A helical minibinder against Thiomonas cytochrome c

The binder covered a largely nonpolar surface of Thiomonas cytochrome c, formed by helical segments and the loops beside them. All structures and binding effects described here were predicted by computation, and none was measured.

Target sequence: MTLLKSLSLTVAGVLFTVGMAQAAPSAAISAKFGVCFACHGVDGHAILPTYPNLAGQNKDYLVQTLREFRDGKRPNDVMGPMAKPLSNNDIDEVAMYFADIKPGKK

Starting binder sequence: SPEEDAAIELMMALFMASVKAAEDPEMLEIYLKIFLRMMKEVPEEFPPSKKVKKKAEEYAKYIKEKAKRKKAQQ

Computed backbone of the complex, before any changes:
Amino acid sequence: MTLLKSLSLTVAGVLFTVGMAQAAPSAAISAKFGVCFACHGVDGHAILPTYPNLAGQNKDYLVQTLREFRDGKRPNDVMGPMAKPLSNNDIDEVAMYFADIKPGKK
Amino acid sequence: SPEEDAAIELMMALFMASVKAAEDPEMLEIYLKIFLRMMKEVPEEFPPSKKVKKKAEEYAKYIKEKAKRKKAQQ
Repeated sequence: MTLLKSLSLTVAGVLFTVGMAQAAPSAAISAKFGVCFACHGVDGHAILPTYPNLAGQNKDYLVQTLREFRDGKRPNDVMGPMAKPLSNNDIDEVAMYFADIKPGKK
Repeated sequence: SPEEDAAIELMMALFMASVKAAEDPEMLEIYLKIFLRMMKEVPEEFPPSKKVKKKAEEYAKYIKEKAKRKKAQQ
């Protein structure tokens, strides 16, 4: 009985640690990209079913799409204004952030 | 539920991080419109507690007042 209880506590501790591997973004990242995370999730899983999940999408697709929103080539009354203040560096940074998220994670 | 409240509070806190950094009154007005749209859509999927609803109203007021201040400074 004692051995089984110790094993259960060890497994639970490992699962808890692994489940928290998705680190919160820094204050600097949140200041720049907070509105992105509010809709698309810090883990790239959107808060509402009408917003696309971004976790693990191809970086070049995300870059192209964000530039198209910003430049008006892909009209959208939400993503256009959201993309408007983004520099090319900002677009590369946030696209890399979402592309690097593994889509099968919790 | 407490889990849904926590998710909504995290969403609002992340949104507000960008609001607090924003200086352009036209961007702040856009942020207000989007925040209010989310506050209509989120309760349909995740009904908020009274505490979370009150916090959302306080944040909307903050965004509106910041937009007015920045516009007056133009």

Binder helix 1 lay along the target helix spanning Ser30 to Cys39. Binder helix 2 ran from target Pro85, Met82 and Val78 across to a loop bearing Ile47, Leu48, Pro49 and Tyr51. Each variant was made from, and compared with, the best design so far, termed the current lead. Mutations always refer to the binder.

(1) p.Glu41Leu replaced a helix 2 glutamate that hydrogen-bonded to target Tyr51. The variant was predicted to bind far less tightly than the current lead, which remained the starting design. No reliable binding arrangement emerged. Leucine cannot accept a hydrogen bond from the tyrosine hydroxyl, suggesting that this polar link helped to position helix 2.

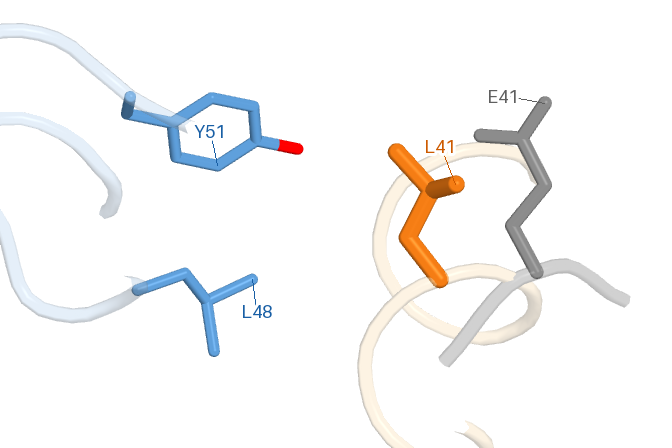
The p.Glu41Leu site with target Leu48 and Tyr51, showing, as in all close-ups, the old side chain in gray, the new one in orange and target residues in blue. Only one of the repeated predictions is pictured each time, with dashes for its possible hydrogen bonds; the discussion ignores those that don't recur across predictions.

(2) p.Tyr31His + p.Ile34Leu altered helix 2, where Tyr31 rested on target Val35 and Met82, and Ile34 on target Val78 and Met82. In the model, this variant looked like a much worse binder and was discarded. Its placement on the target was uncertain. The smaller, more polar histidine may have covered the nonpolar patch poorly, although the change of branching at position 34 could also have contributed.

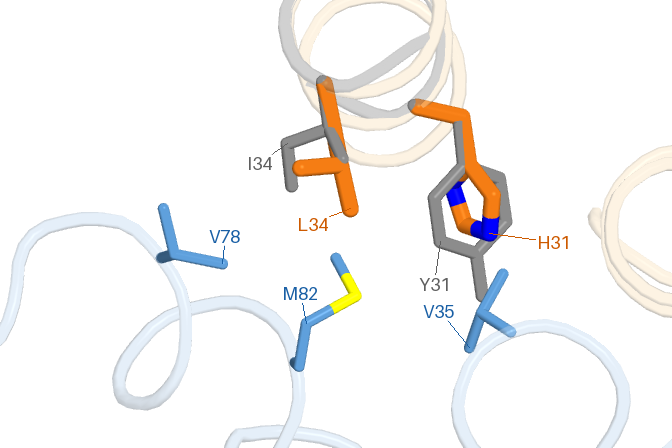
p.Tyr31His + p.Ile34Leu superposed on the earlier design's pose, with target Val35, Val78 and Met82.

(3) p.Ser18Thr changed a helix 1 serine that touched target Val35 and hydrogen-bonded to the backbone of Ala31, Gly34 and Val35. Swapping in threonine gave a stronger predicted binder, which became the current lead. Thr18 kept these interactions and also bonded to the backbone of target Ser30. Threonine retains the hydroxyl, and its added methyl group may have held that hydroxyl in a favorable orientation.

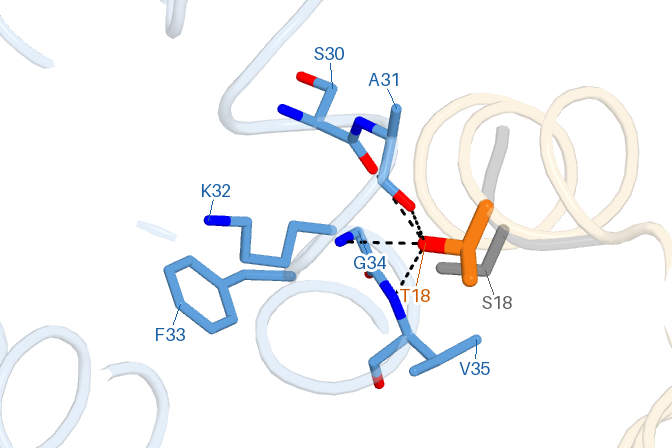
p.Ser18Thr beside target residues Ser30 to Val35.

(4) p.Met38Phe + p.Phe46Tyr replaced a helix 2 methionine lying against target Ala38 and Cys39, and a loop phenylalanine that only grazed target Ile47 and Leu48. The pair was expected to leave the strength of the complex about unchanged and was not adopted. Phe38 contacted target Cys39 and Tyr51, giving up Ala38, while Tyr46 settled against Ile47 and Leu48. Either both rings were tolerated or their effects cancelled.

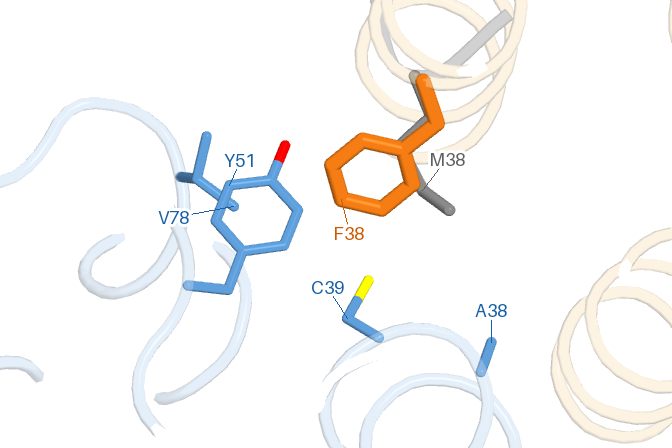
p.Met38Phe with target Ala38, Cys39, Tyr51 and Val78.

(5) p.Leu14Met + p.Ile30Met involved both helices: Leu14 contacted target Pro25, Gly34, Phe37 and Val42, and Ile30 contacted target Pro81. The variant was computed to bind less tightly than the current lead and was dropped. Met14 exchanged Pro25 for target Ala38, and Met30 stayed on Pro81. With so little change in contacts, the cost may have come from ordering flexible methionines in place of branched side chains, at either site or both.

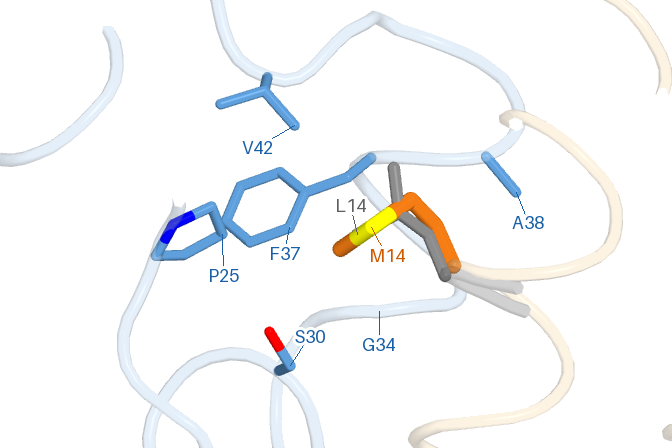
p.Leu14Met with target Pro25, Ser30, Gly34, Phe37, Ala38 and Val42.

(6) p.Met11Asn + p.Ile30Met combined the same change opposite target Pro81 with replacement of a helix 1 methionine that spanned target Ala38 and Ile47. This variant looked like a worse binder in the prediction and was not kept. Asn11 reached only Ala38, while Met30 still touched Pro81. Binder Leu14 lost target Val42, and binder Pro43 gained target Leu48. A short amide was plausibly a poor match for this nonpolar site, but Met30 may have shared the blame.

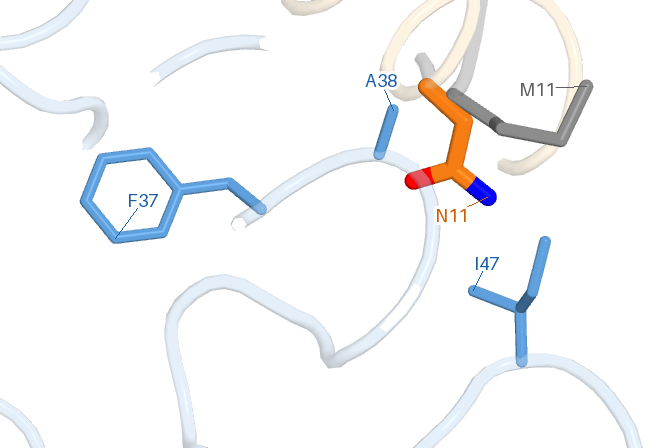
p.Met11Asn with target Phe37, Ala38 and Ile47.

(7) p.Tyr31Leu + p.Glu41Met removed the ring lying on target Val35 and Met82 and the carboxylate bonded to target Tyr51. These substitutions left a far weaker predicted binder, and the current lead stood. The model could not place the variant with confidence. Loss of the hydrogen bond might have sufficed, as in variant 1, so the separate cost of losing Tyr31 remained unknown.

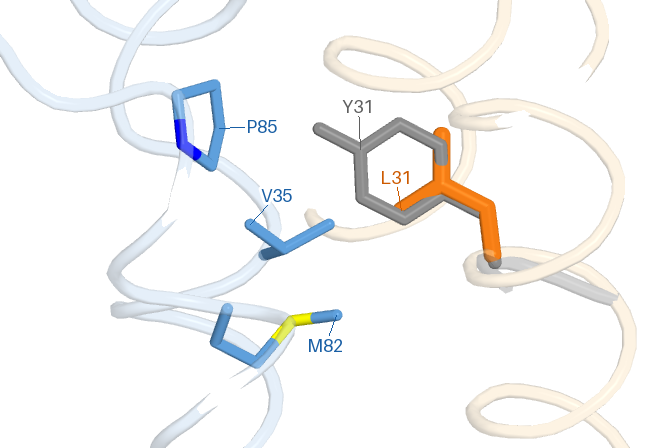
p.Tyr31Leu superposed on the earlier design's pose, with target Val35, Met82 and Pro85.

(8) p.Ala7Lys + p.Met38Leu changed a helix 1 alanine with no persistent target contact and the methionine on target Ala38 and Cys39. Together they were expected to strengthen the complex, and both were carried forward. Lys7 likewise made no lasting contact, Leu38 lay against target Cys39 and Tyr51, and binder Phe46 firmed up its contact with target Ile47. Phe38 had reached the same partners as Leu38 without a net gain, so leucine's shape may have mattered, but an indirect effect of Lys7 could not be excluded.

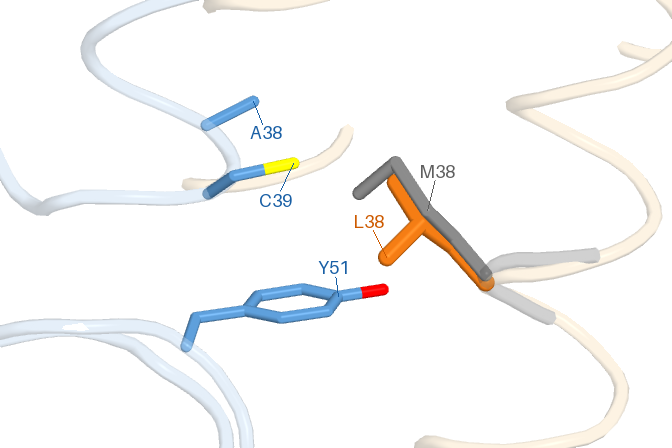
p.Met38Leu with target Ala38, Cys39 and Tyr51.

(9) p.Leu14Pro + p.Phe46Leu replaced the leucine that now touched target Gly34, Phe37, Ala38 and Val42, and the phenylalanine on target Ile47. The variant was predicted to bind less tightly than the current lead and was set aside. Pro14 retained only Gly34 and Phe37, and Leu46 made no steady contact. Binder Val42 and Glu45 lost their hold on target Leu48, and Glu45 also left Pro49, although binder Lys7 reached Ile47. Proline may have distorted helix 1, while the smaller Leu46 may have loosened the contact with the target loop.

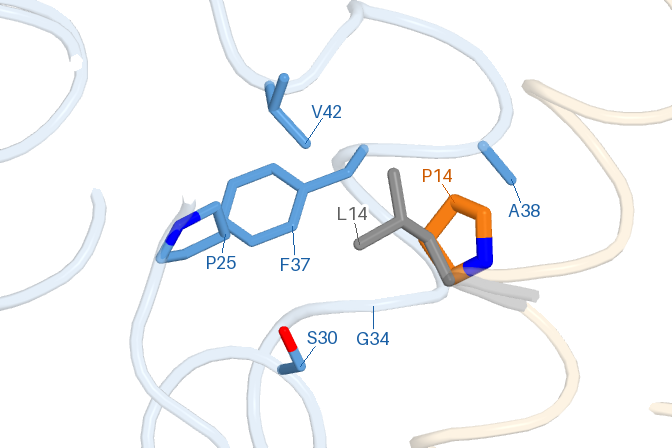
p.Leu14Pro with target Pro25, Ser30, Gly34, Phe37, Ala38 and Val42.

(10) p.Met11Trp enlarged the side chain that bridged target Ala38 and Ile47. By computation, the variant looked like a much worse binder, and Met11 was retained. Trp11 touched the same residues, so the contacts did not explain the loss. The rigid indole may have fitted poorly where a slender methionine could adapt.

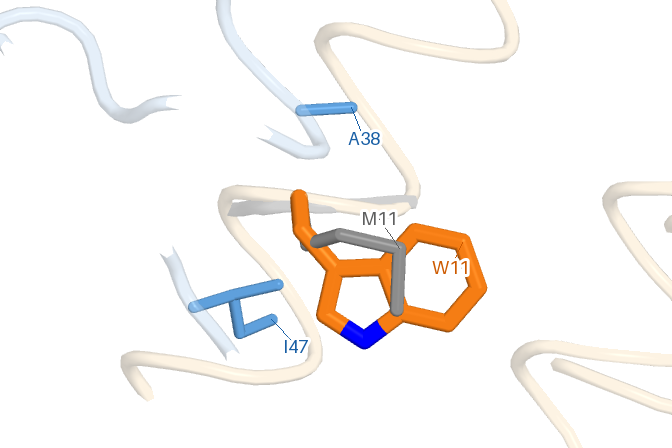
p.Met11Trp with target Ala38 and Ile47.

(11) p.Ile34Gln + p.Glu45His changed helix 2 residues that contacted target Val78 and Met82, and target Leu48 and Pro49, respectively. Introducing the pair produced a stronger predicted binder, which became the current lead. Gln34 left Val78, kept Met82 and formed a hydrogen bond to target Tyr51, while His45 retained the glutamate's partners. The new bond was an attractive explanation, but a histidine ring might also have suited the nonpolar loop better than a carboxylate.

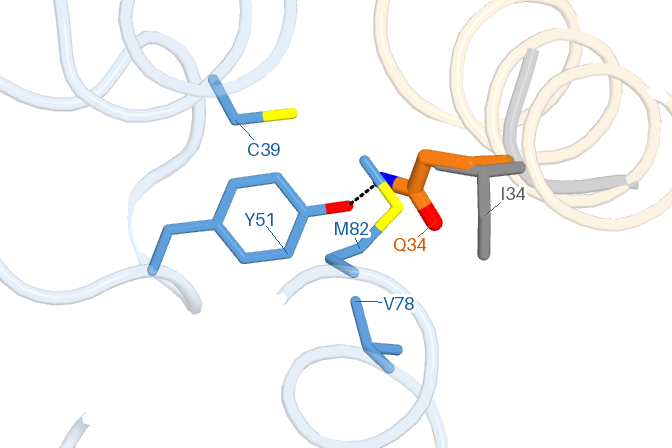
p.Ile34Gln with target Cys39, Tyr51, Val78 and Met82.

(12) p.Thr18Val exchanged the hydroxyl bonded to the target backbone at Ser30, Ala31, Gly34 and Val35 for a methyl group. The mutation was expected to weaken the complex greatly and was rejected. Val18 touched Gly34 and Val35 without hydrogen bonding, and binder Leu14 lost target Val42. New contacts from binder Gln34 to the target Asp77 backbone and from binder Phe46 to target Leu48 did not compensate. Because valine and threonine are nearly identical in shape, the result pointed to the hydroxyl as the critical feature.

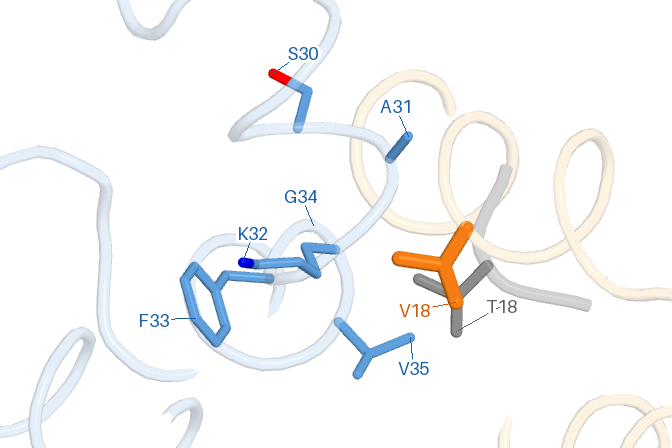
p.Thr18Val beside target residues Ser30 to Val35.

(13) p.Met11Gln + p.Val42Phe replaced the methionine on target Ala38 and Ile47 and a helix 2 valine on target Leu48. The variant was modelled as binding far less tightly than the current lead and was discarded. Gln11 kept the methionine's partners, and Phe42 touched both Ile47 and Leu48. Binder Phe46 gained Leu48, while binder Leu14 lost Ala38. A polar amide on a nonpolar surface, crowding by the new ring, or both could have been responsible.

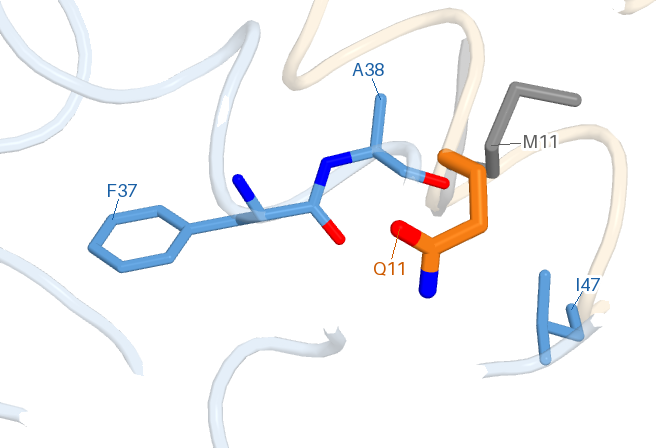
p.Met11Gln with target Phe37, Ala38 and Ile47.

(14) p.Gln34His + p.Glu41Lys altered the glutamine that bonded to target Tyr51 and touched Met82, and a glutamate that by now only brushed target Leu48 and Tyr51. The variant looked like a worse binder in the model and was not pursued. His34 lay on target Val78 and Met82 with no bond to Tyr51. Lys41 contacted Leu48, which binder Val42 no longer did. Losing the tyrosine's hydrogen-bond partner was a likely cause, though the charge reversal was not tested alone.

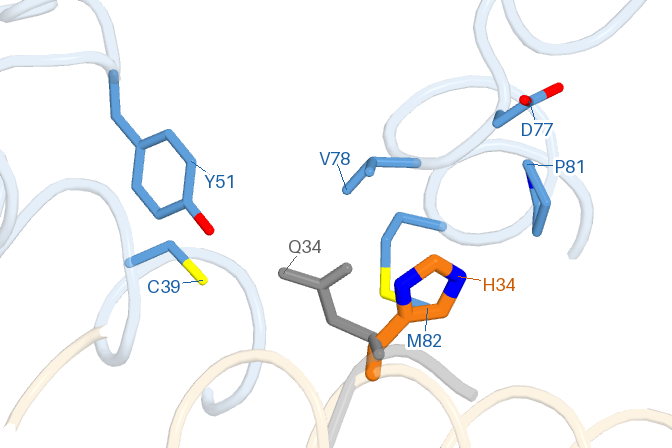
p.Gln34His with target Cys39, Tyr51, Asp77, Val78, Pro81 and Met82.

(15) p.Gln34Glu + p.Val42Met changed the same glutamine, between target Tyr51 and Met82, and the valine on target Leu48. The substitutions gave a far weaker predicted binder, and neither was kept. No dependable model of the complex resulted. Glutamate can accept a hydrogen bond, but burying its charge beside Met82 may have been costly. The longer side chain at position 42 was another possible cause.

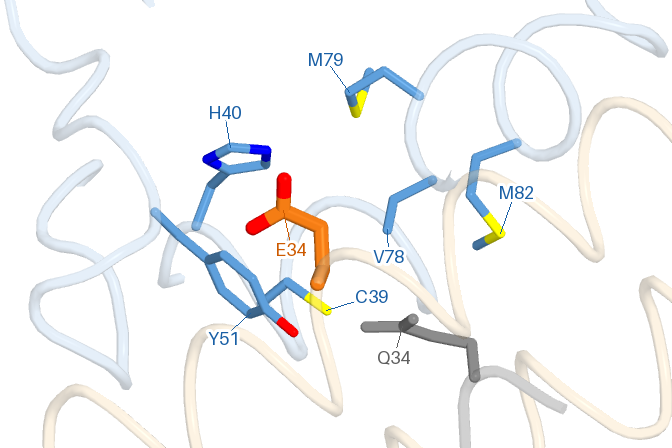
p.Gln34Glu superposed on the earlier design's pose, with target Cys39, His40, Tyr51, Val78, Met79 and Met82.

(16) p.Arg37Leu replaced a helix 2 arginine resting against target Val78. The mutation was expected to leave binding about the same, and the current lead was retained. Leu37 made only a glancing contact with target Tyr51, which binder Leu38 lost, while binder Lys7 and Glu41 gained target Ile47 and Leu48, respectively. Neither the arginine's charge nor its Val78 contact appeared essential.

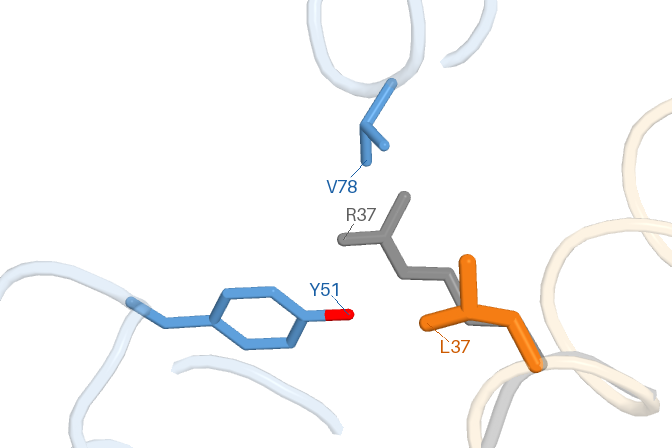
p.Arg37Leu with target Tyr51 and Val78.

The best design overall was variant 11, carrying p.Ala7Lys + p.Ser18Thr + p.Ile34Gln + p.Met38Leu + p.Glu45His. It was predicted to bind far better than the starting design, with a confidently modelled interface that also included a salt bridge from binder Glu26 to target Lys84.

Final binder sequence: SPEEDAKIELMMALFMATVKAAEDPEMLEIYLKQFLRLMKEVPEHFPPSKKVKKKAEEYAKYIKEKAKRKKAQQ

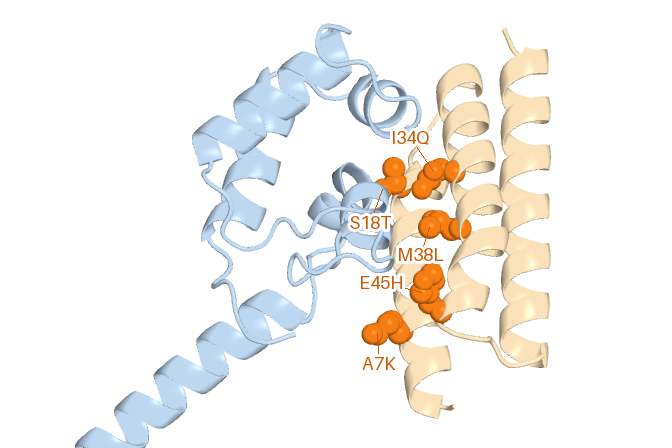
The final complex, with the target in pale blue, the binder in pale orange and side chains that differ from the start as orange spheres.

The predictions favored a binder that combined well-fitted nonpolar side chains with precisely placed hydrogen bonds. On helix 1, the clearest preference was for a small hydroxyl-bearing residue at position 18, threonine over serine, facing the target backbone from Ser30 to Val35. Beside it, the slender Met11 covered target Ala38 and Ile47, and the branched Leu14 covered Gly34, Phe37, Ala38 and Val42. On helix 2, target Tyr51 appeared to need a hydrogen-bond partner, supplied first by Glu41 and later by the neutral amide of Gln34. The favored design also placed Tyr31 on target Val35 and Met82, Ile30 on Pro81, Leu38 on Cys39 and Tyr51, and Val42, His45 and Phe46 along the Ile47 to Pro49 loop, although these positions were varied only in pairs. Position 37 tolerated change. The predictions argued against removing the hydroxyl at 18, placing tryptophan at 11 or leaving Tyr51 without a partner. Less certainly, they also disfavored amides at 11, proline or methionine at 14, methionine at 30, smaller residues at 31, a negative charge at 34 and larger side chains at 42.